Student: A histidine stands out in this site, a hydrogen-bonding ring with a glutamate one helical turn to one side and a valine and leucine to the other. The target is a DUF6082 family protein from Streptomyces.

Its sequence is: MSTIEDADPPRRRHYLFANAMYTNALRAHHVGVVNPEELHGHLRVLCRNAIFRDYWEATRPHRASLKDDSEEGRVGQMMDALIHDLDEADTEEWWVVGEPPAE

The starting minibinder, 65 residues long, is: SSEFLELMIEFEIIFFEFPEGSGSPKYKKRVKSIMKRFKKLAPKTGDNPAFSNFRKFILKFLDEV

In silico complex, binder last:
Amino acid sequence: MSTIEDADPPRRRHYLFANAMYTNALRAHHVGVVNPEELHGHLRVLCRNAIFRDYWEATRPHRASLKDDSEEGRVGQMMDALIHDLDEADTEEWWVVGEPPAE
Amino acid sequence: SSEFLELMIEFEIIFFEFPEGSGSPKYKKRVKSIMKRFKKLAPKTGDNPAFSNFRKFILKFLDEV
């Protein structure tokens, strides 16, 4: 990945390890070692980490050419959805002050 | 089957706790323990690319600390 190579050395180390974790999970799912539910749970753990989220955004241009219906494309969409859900959870904490939930 | 996932999660926890550029003996010892457990698992799976790739990343981590 050219984006990883462009990063300064400390940031490059973080991205190399983050990339290793993601690609290993993807390969484990591809060959059937982890099922979709296990993959989702695993990716959710990764997405809670700021270093991994930074890696994910830094590598987005390299995923732009993936087909939506490919396995790698679908997992990438799962990652985006997980990050979006985490962002919504943080936003919900602000509703206590101004606007109560519909319930 | 879930043994591989458990080893991946354990290694990832260490990675996220790992100080940048640190040679901490505690983390190195923990990763070596993960490698021992992984080696017992890997022969059962043969030529699985996920296991081969994971082994390479563990070794790279150990070389850096």

Tutor: That is target His42. Every structure and every change in binding we discuss is a computed prediction, unconfirmed by measurement.

Student: I'm thinking about Phe15→Asp + Pro49→Val for the binder. Worth it?

Tutor: Probably not; binding is predicted to fall. Helix 1 trades an aromatic ring for a charge, and helix 3 loses a proline. Neither this mutant nor the start docks convincingly, so contacts can't explain it. The start remains the running best.

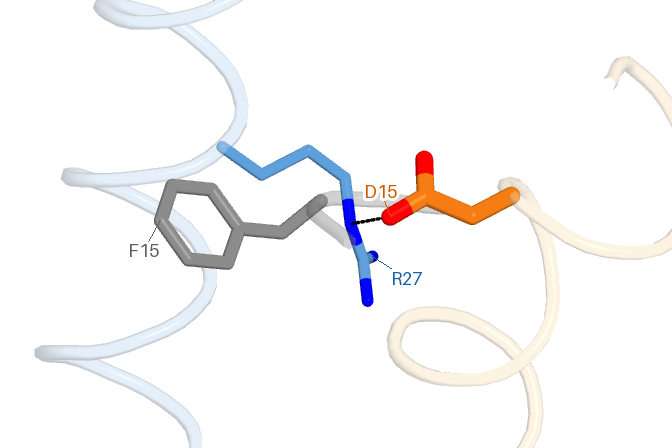
Phe15→Asp near target Arg27, with the old binder overlaid on the new pose, the old side chain gray, the new orange and the target's blue. The close-ups each come from a single predicted structure, whose polar contacts are dashed; the text goes by what most predictions agree on, which may be fewer bonds.

Student: Does Leu5→Ile + Ile9→Thr + Pro19→Leu impair binding?

Tutor: No, predicted binding improves greatly, and a definite pose appears. Along helix 1, Ile5 rests against target Val34, Glu38 and His42. Thr9 hydrogen-bonds to that histidine and touches target Val45, while Leu19 meets target His14, Phe17 and Ile51. The new hydroxyl may help, as may ridding the helix of a proline, but the credit can't be divided. All three carry forward.

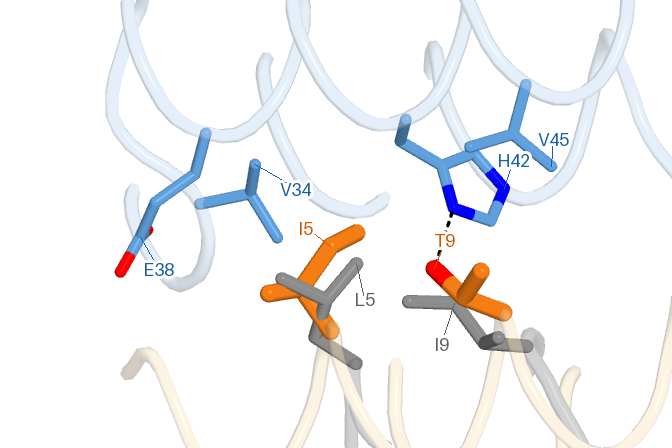
Leu5→Ile and Ile9→Thr with target Val34, Glu38, His42 and Val45.

Student: Is Ile13→Val + Phe57→Met an improvement or a regression over the running best?

Tutor: A predicted regression. Shortened to valine, binder residue 13 only grazes target Val45. On helix 3, Met57 keeps the ring's partners, target Ala20 and Met21, and adds Asn24, though a flexible chain may fit there less snugly.

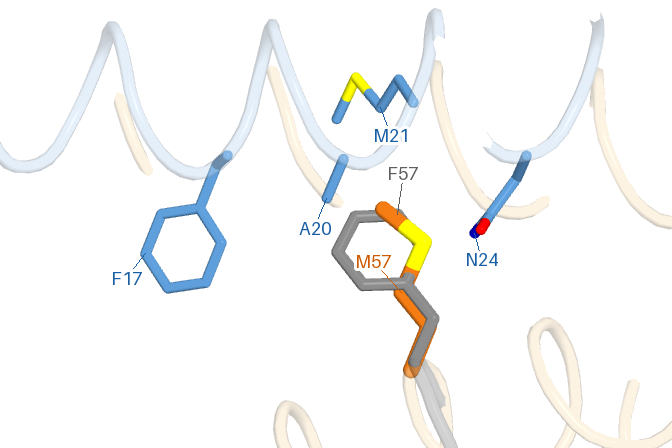
Phe57→Met with target Phe17, Ala20, Met21 and Asn24.

Student: Would Ile5→Val + Phe57→Leu be worthwhile?

Tutor: Probably not; weaker binding is expected. Val5 no longer reaches target His42, and Leu57 exchanges target Ala20 for Phe17. Binder Ile13 also loses target Val45. Smaller side chains seem to loosen the fit.

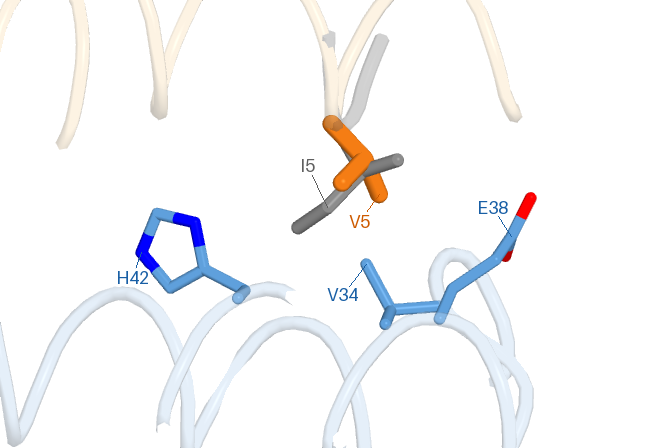
Ile5→Val with target Val34, Glu38 and His42.

Student: Does Glu12→Lys + Phe16→Ala hurt binding?

Tutor: Yes, severely in the prediction, and no reliable pose remains. In the running best, Glu12 hydrogen-bonds to target His42, and Phe16 covers target Met21, Leu46, Asn49, Ile51 and Phe52. Reversing the charge and deleting the ring plausibly dismantles the middle of the interface.

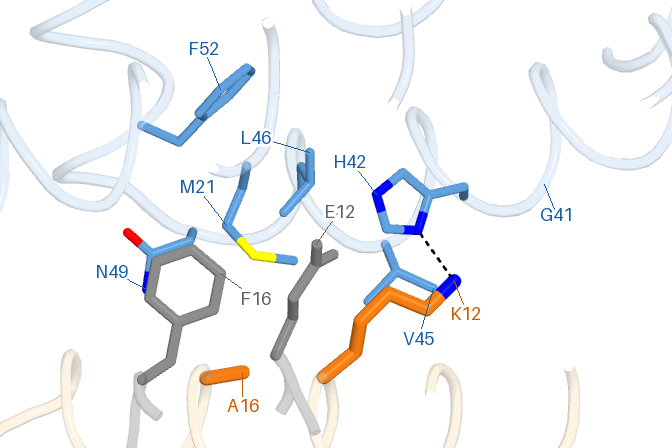
Glu12→Lys and Phe16→Ala with target residues including Met21, His42, Leu46 and Phe52.

Student: Is Thr9→Leu + Phe15→Trp + Pro49→Leu a step forward or back?

Tutor: A large step back in modelled binding. Trp15 still meets target Phe17 and Met21, and Leu49 still meets target Arg27. Leu9 touches target His42 but cannot hydrogen-bond to it, which is a likely cause, though the other mutations may contribute.

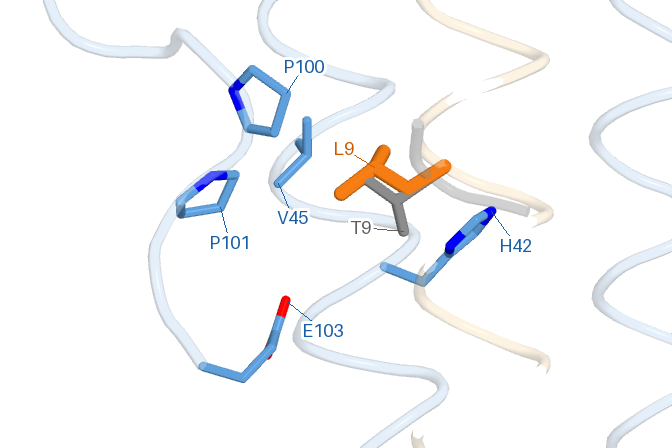
Thr9→Leu with target residues including His42 and Val45.

Student: What about Glu12→Tyr + Phe16→Glu + Glu64→Leu? Worth making?

Tutor: Probably not; predicted binding falls steeply, and the binder's placement becomes uncertain. Glu16 would bring charge to a largely hydrophobic patch, Tyr12 may crowd target His42, and Leu64 cannot keep the glutamate's salt bridge to target Arg13.

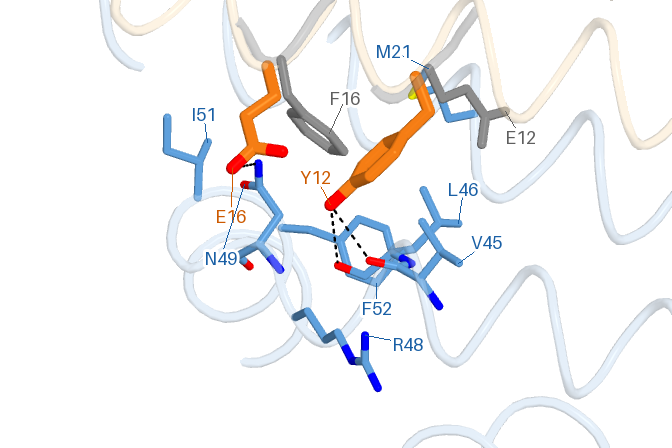
Glu12→Tyr and Phe16→Glu with target residues including Met21, Leu46, Ile51 and Phe52.

Student: Does Glu12→Asp + Glu20→Gln weaken binding?

Tutor: No, it is predicted to strengthen it, and both join the running best. Their partners stay the same: Asp12 hydrogen-bonds to target His42 and touches Met21 and Leu46, while Gln20 hydrogen-bonds to target Asn49 and touches Ile51. The contacts offer no clear explanation; a less flexible acid or one fewer negative charge might help.

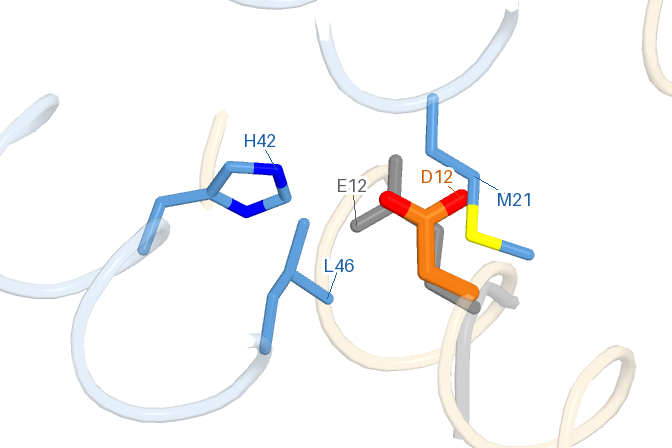
Glu12→Asp with target Met21, His42 and Leu46.

Student: Met8→Thr + Ala50→Val: improvement or regression?

Tutor: A large regression, as computed. Binder Met8 lies across target Asn24 and Ala25, whereas threonine only brushes His42. Binder Val50 keeps target Ala28 and adds Arg27 and Val31. Losing methionine's reach may be costly, and the valine may crowd its neighbours.

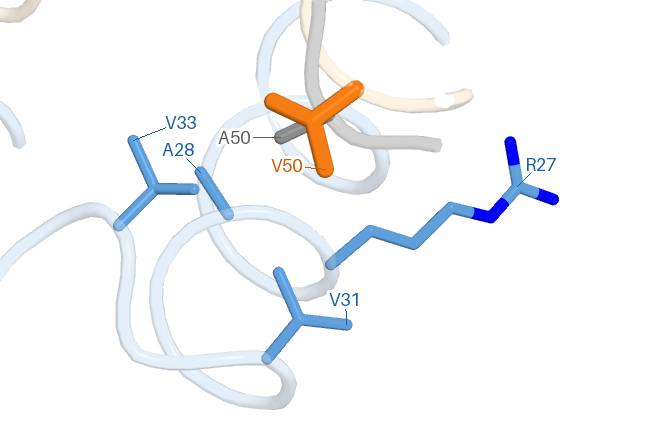
Ala50→Val with target Arg27, Ala28, Val31 and Val33.

Student: Is Phe16→Leu + Ile58→Phe worth it?

Tutor: Not for binding; little change is expected. Leu16 loses target Phe52 but retains Met21, Asn49 and Ile51, so leucine appears adequate. Binder residue 58 has no lasting target contact either way. The running best stays as it is.

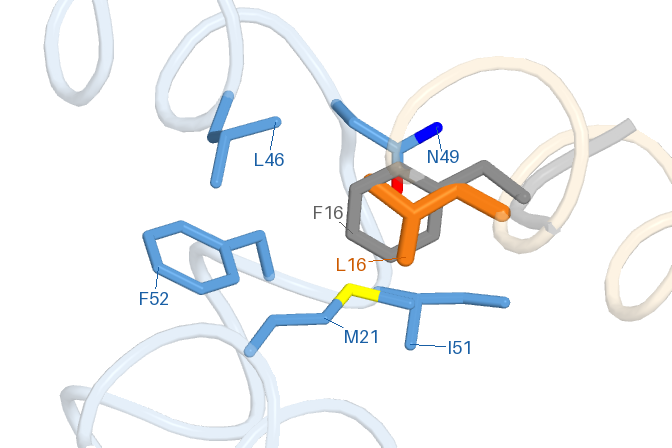
Phe16→Leu with target Met21, Leu46, Asn49, Ile51 and Phe52.

Student: Does Phe15→Tyr + Phe57→Trp + Lys60→His impair binding?

Tutor: Yes, predicted binding suffers. All three border target Phe17: Tyr15 keeps its contact, Trp57 gains one, and His60 nearly loses the lysine's. Binder Glu64 slips off that ring too, so perhaps the changes disturb the packing around it.

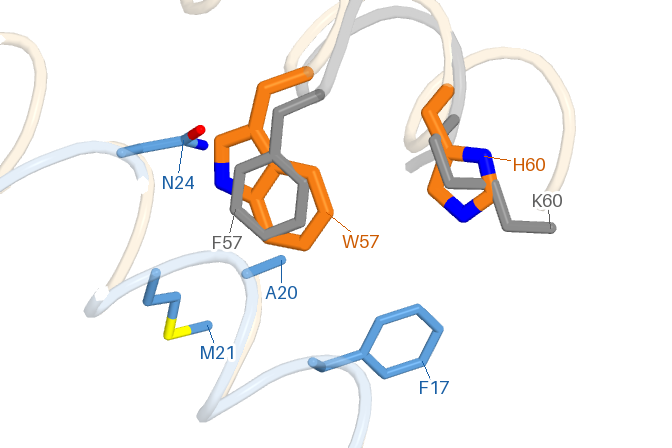
Phe57→Trp and Lys60→His with target Phe17, Ala20, Met21 and Asn24.

Student: Is Ile58→Phe + Phe61→Ala better or worse than the running best?

Tutor: Far worse, by prediction. Neither original residue touches the target consistently, and Ala61 merely skims target Phe17, so contacts explain little. Since Phe58 also appears in a neutral mutant, I suspect that removing Phe61 undermines the binder's own core.

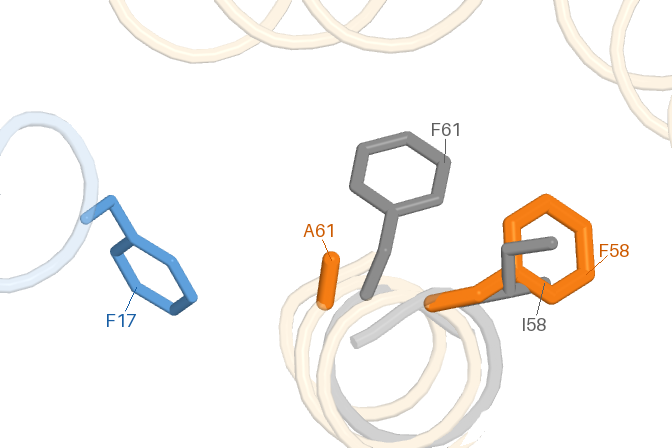
Phe61→Ala and Ile58→Phe with target Phe17.

Student: Would Ser2→Asp + Gln20→Leu pay off?

Tutor: Probably not; binding is expected to drop. Asp2 keeps a backbone hydrogen bond to target Glu38 but sets a negative charge beside that acid. Leu20 still touches target Ile51 but forfeits the hydrogen bond to Asn49. Either could be responsible.

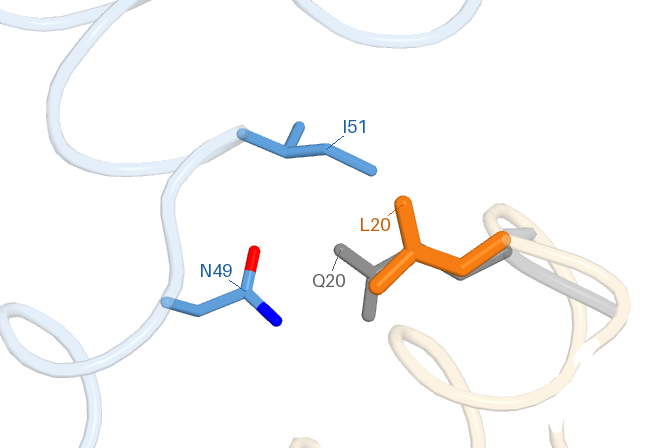
Gln20→Leu with target Asn49 and Ile51.

Student: Does Phe16→Leu + Asn53→Asp harm binding?

Tutor: No, modelled binding improves, and both are kept. On helix 3, Asn53 hardly reaches target Asn24 and Arg27, whereas Asp53 forms a salt bridge with that arginine. Leu16 again gives up target Phe52. Given leucine's earlier appearance in a neutral mutant, the salt bridge is the likelier source of the gain, though it isn't tested alone.

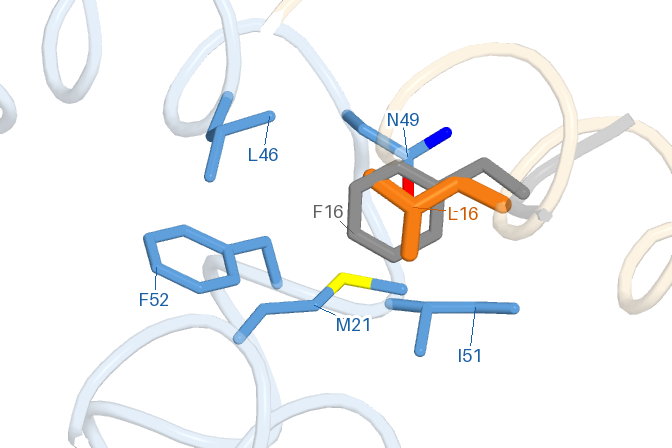
Phe16→Leu with target Met21, Leu46, Asn49, Ile51 and Phe52.

Student: Is Ala50→Val + Phe54→Tyr an improvement or a regression?

Tutor: A regression in predicted binding. Binder Val50 adds target Val31 and Val33 to Ala28, and Tyr54 newly reaches target Asn24. Added contacts don't account for a loss. Valine's poorer fit to a helix might, which would agree with both mutants containing it.

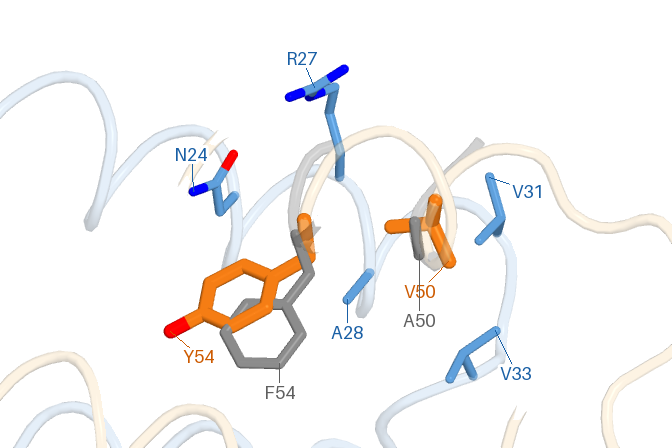
Ala50→Val and Phe54→Tyr with target Asn24, Arg27, Ala28, Val31 and Val33.

Student: I'm considering Leu19→Val + Glu64→Ser. Worth it?

Tutor: Probably not; computed binding declines. Val19 picks up target Ile51 but loses a backbone hydrogen bond to His14. Ser64 gives up the salt bridge to target Arg13 and the contact with Phe17, which binder Lys60 also leaves. That end of the interface seems to loosen.

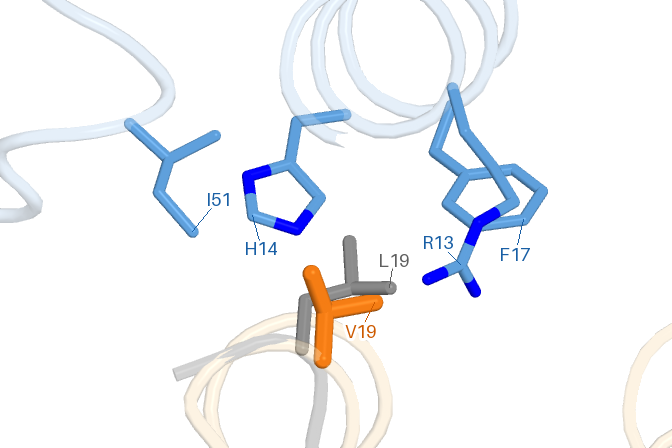
Leu19→Val with target Arg13, His14, Phe17 and Ile51.

Student: Does Ala42→Val + Val65→Ser impair binding?

Tutor: Yes, heavily, according to the prediction. Binder residue 42, in helix 2, and residue 65, at the tail, have no persistent target contact before or after. The interface doesn't explain this; disturbance of the binder's fold is one possibility.

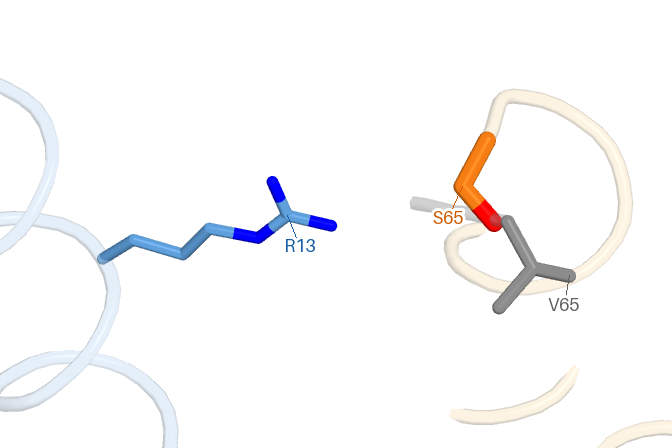
Val65→Ser near target Arg13, with the old binder overlaid on the new pose.

Student: Which design comes out best overall?

Tutor: The one carrying Leu5→Ile + Ile9→Thr + Glu12→Asp + Phe16→Leu + Pro19→Leu + Glu20→Gln + Asn53→Asp. It has a confidently modelled interface and is predicted to bind far better than the start.

Its sequence is: SSEFIELMTEFDIIFLEFLQGSGSPKYKKRVKSIMKRFKKLAPKTGDNPAFSDFRKFILKFLDEV

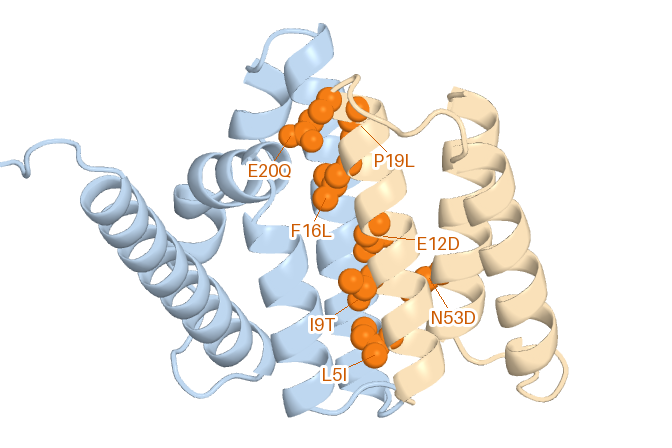
The whole final complex, with the target pale blue, the binder pale orange and side chains that differ from the start as orange spheres.

Student: So what does this target want from a binder?

Tutor: The mutations come in groups, so individual preferences are inferences. The predictions favor a first helix that offers target His42 two small polar partners, Thr9 and Asp12, amid hydrophobic side chains with enough reach: Ile5, Met8 and Ile13. Further along, binder Phe15, leucine or phenylalanine at 16, and Leu19 cover the patch around target Phe17 and Met21, while Gln20 hydrogen-bonds to target Asn49.

On helix 3 they favor a small Ala50, Phe57 against target Ala20 and Met21, Lys60 against target Phe17, and acids at 53 and 64 to pair with target Arg27 and Arg13.

They argue against proline at binder position 19, lysine or tyrosine at 12, a tiny or charged residue at 16, an acid beside target Glu38, and swapping hydrogen-bonding side chains for hydrophobic ones. They also favor leaving binder Ala42, Phe61 and Val65 alone, since residues with no steady hold on the target may still keep the binder in shape.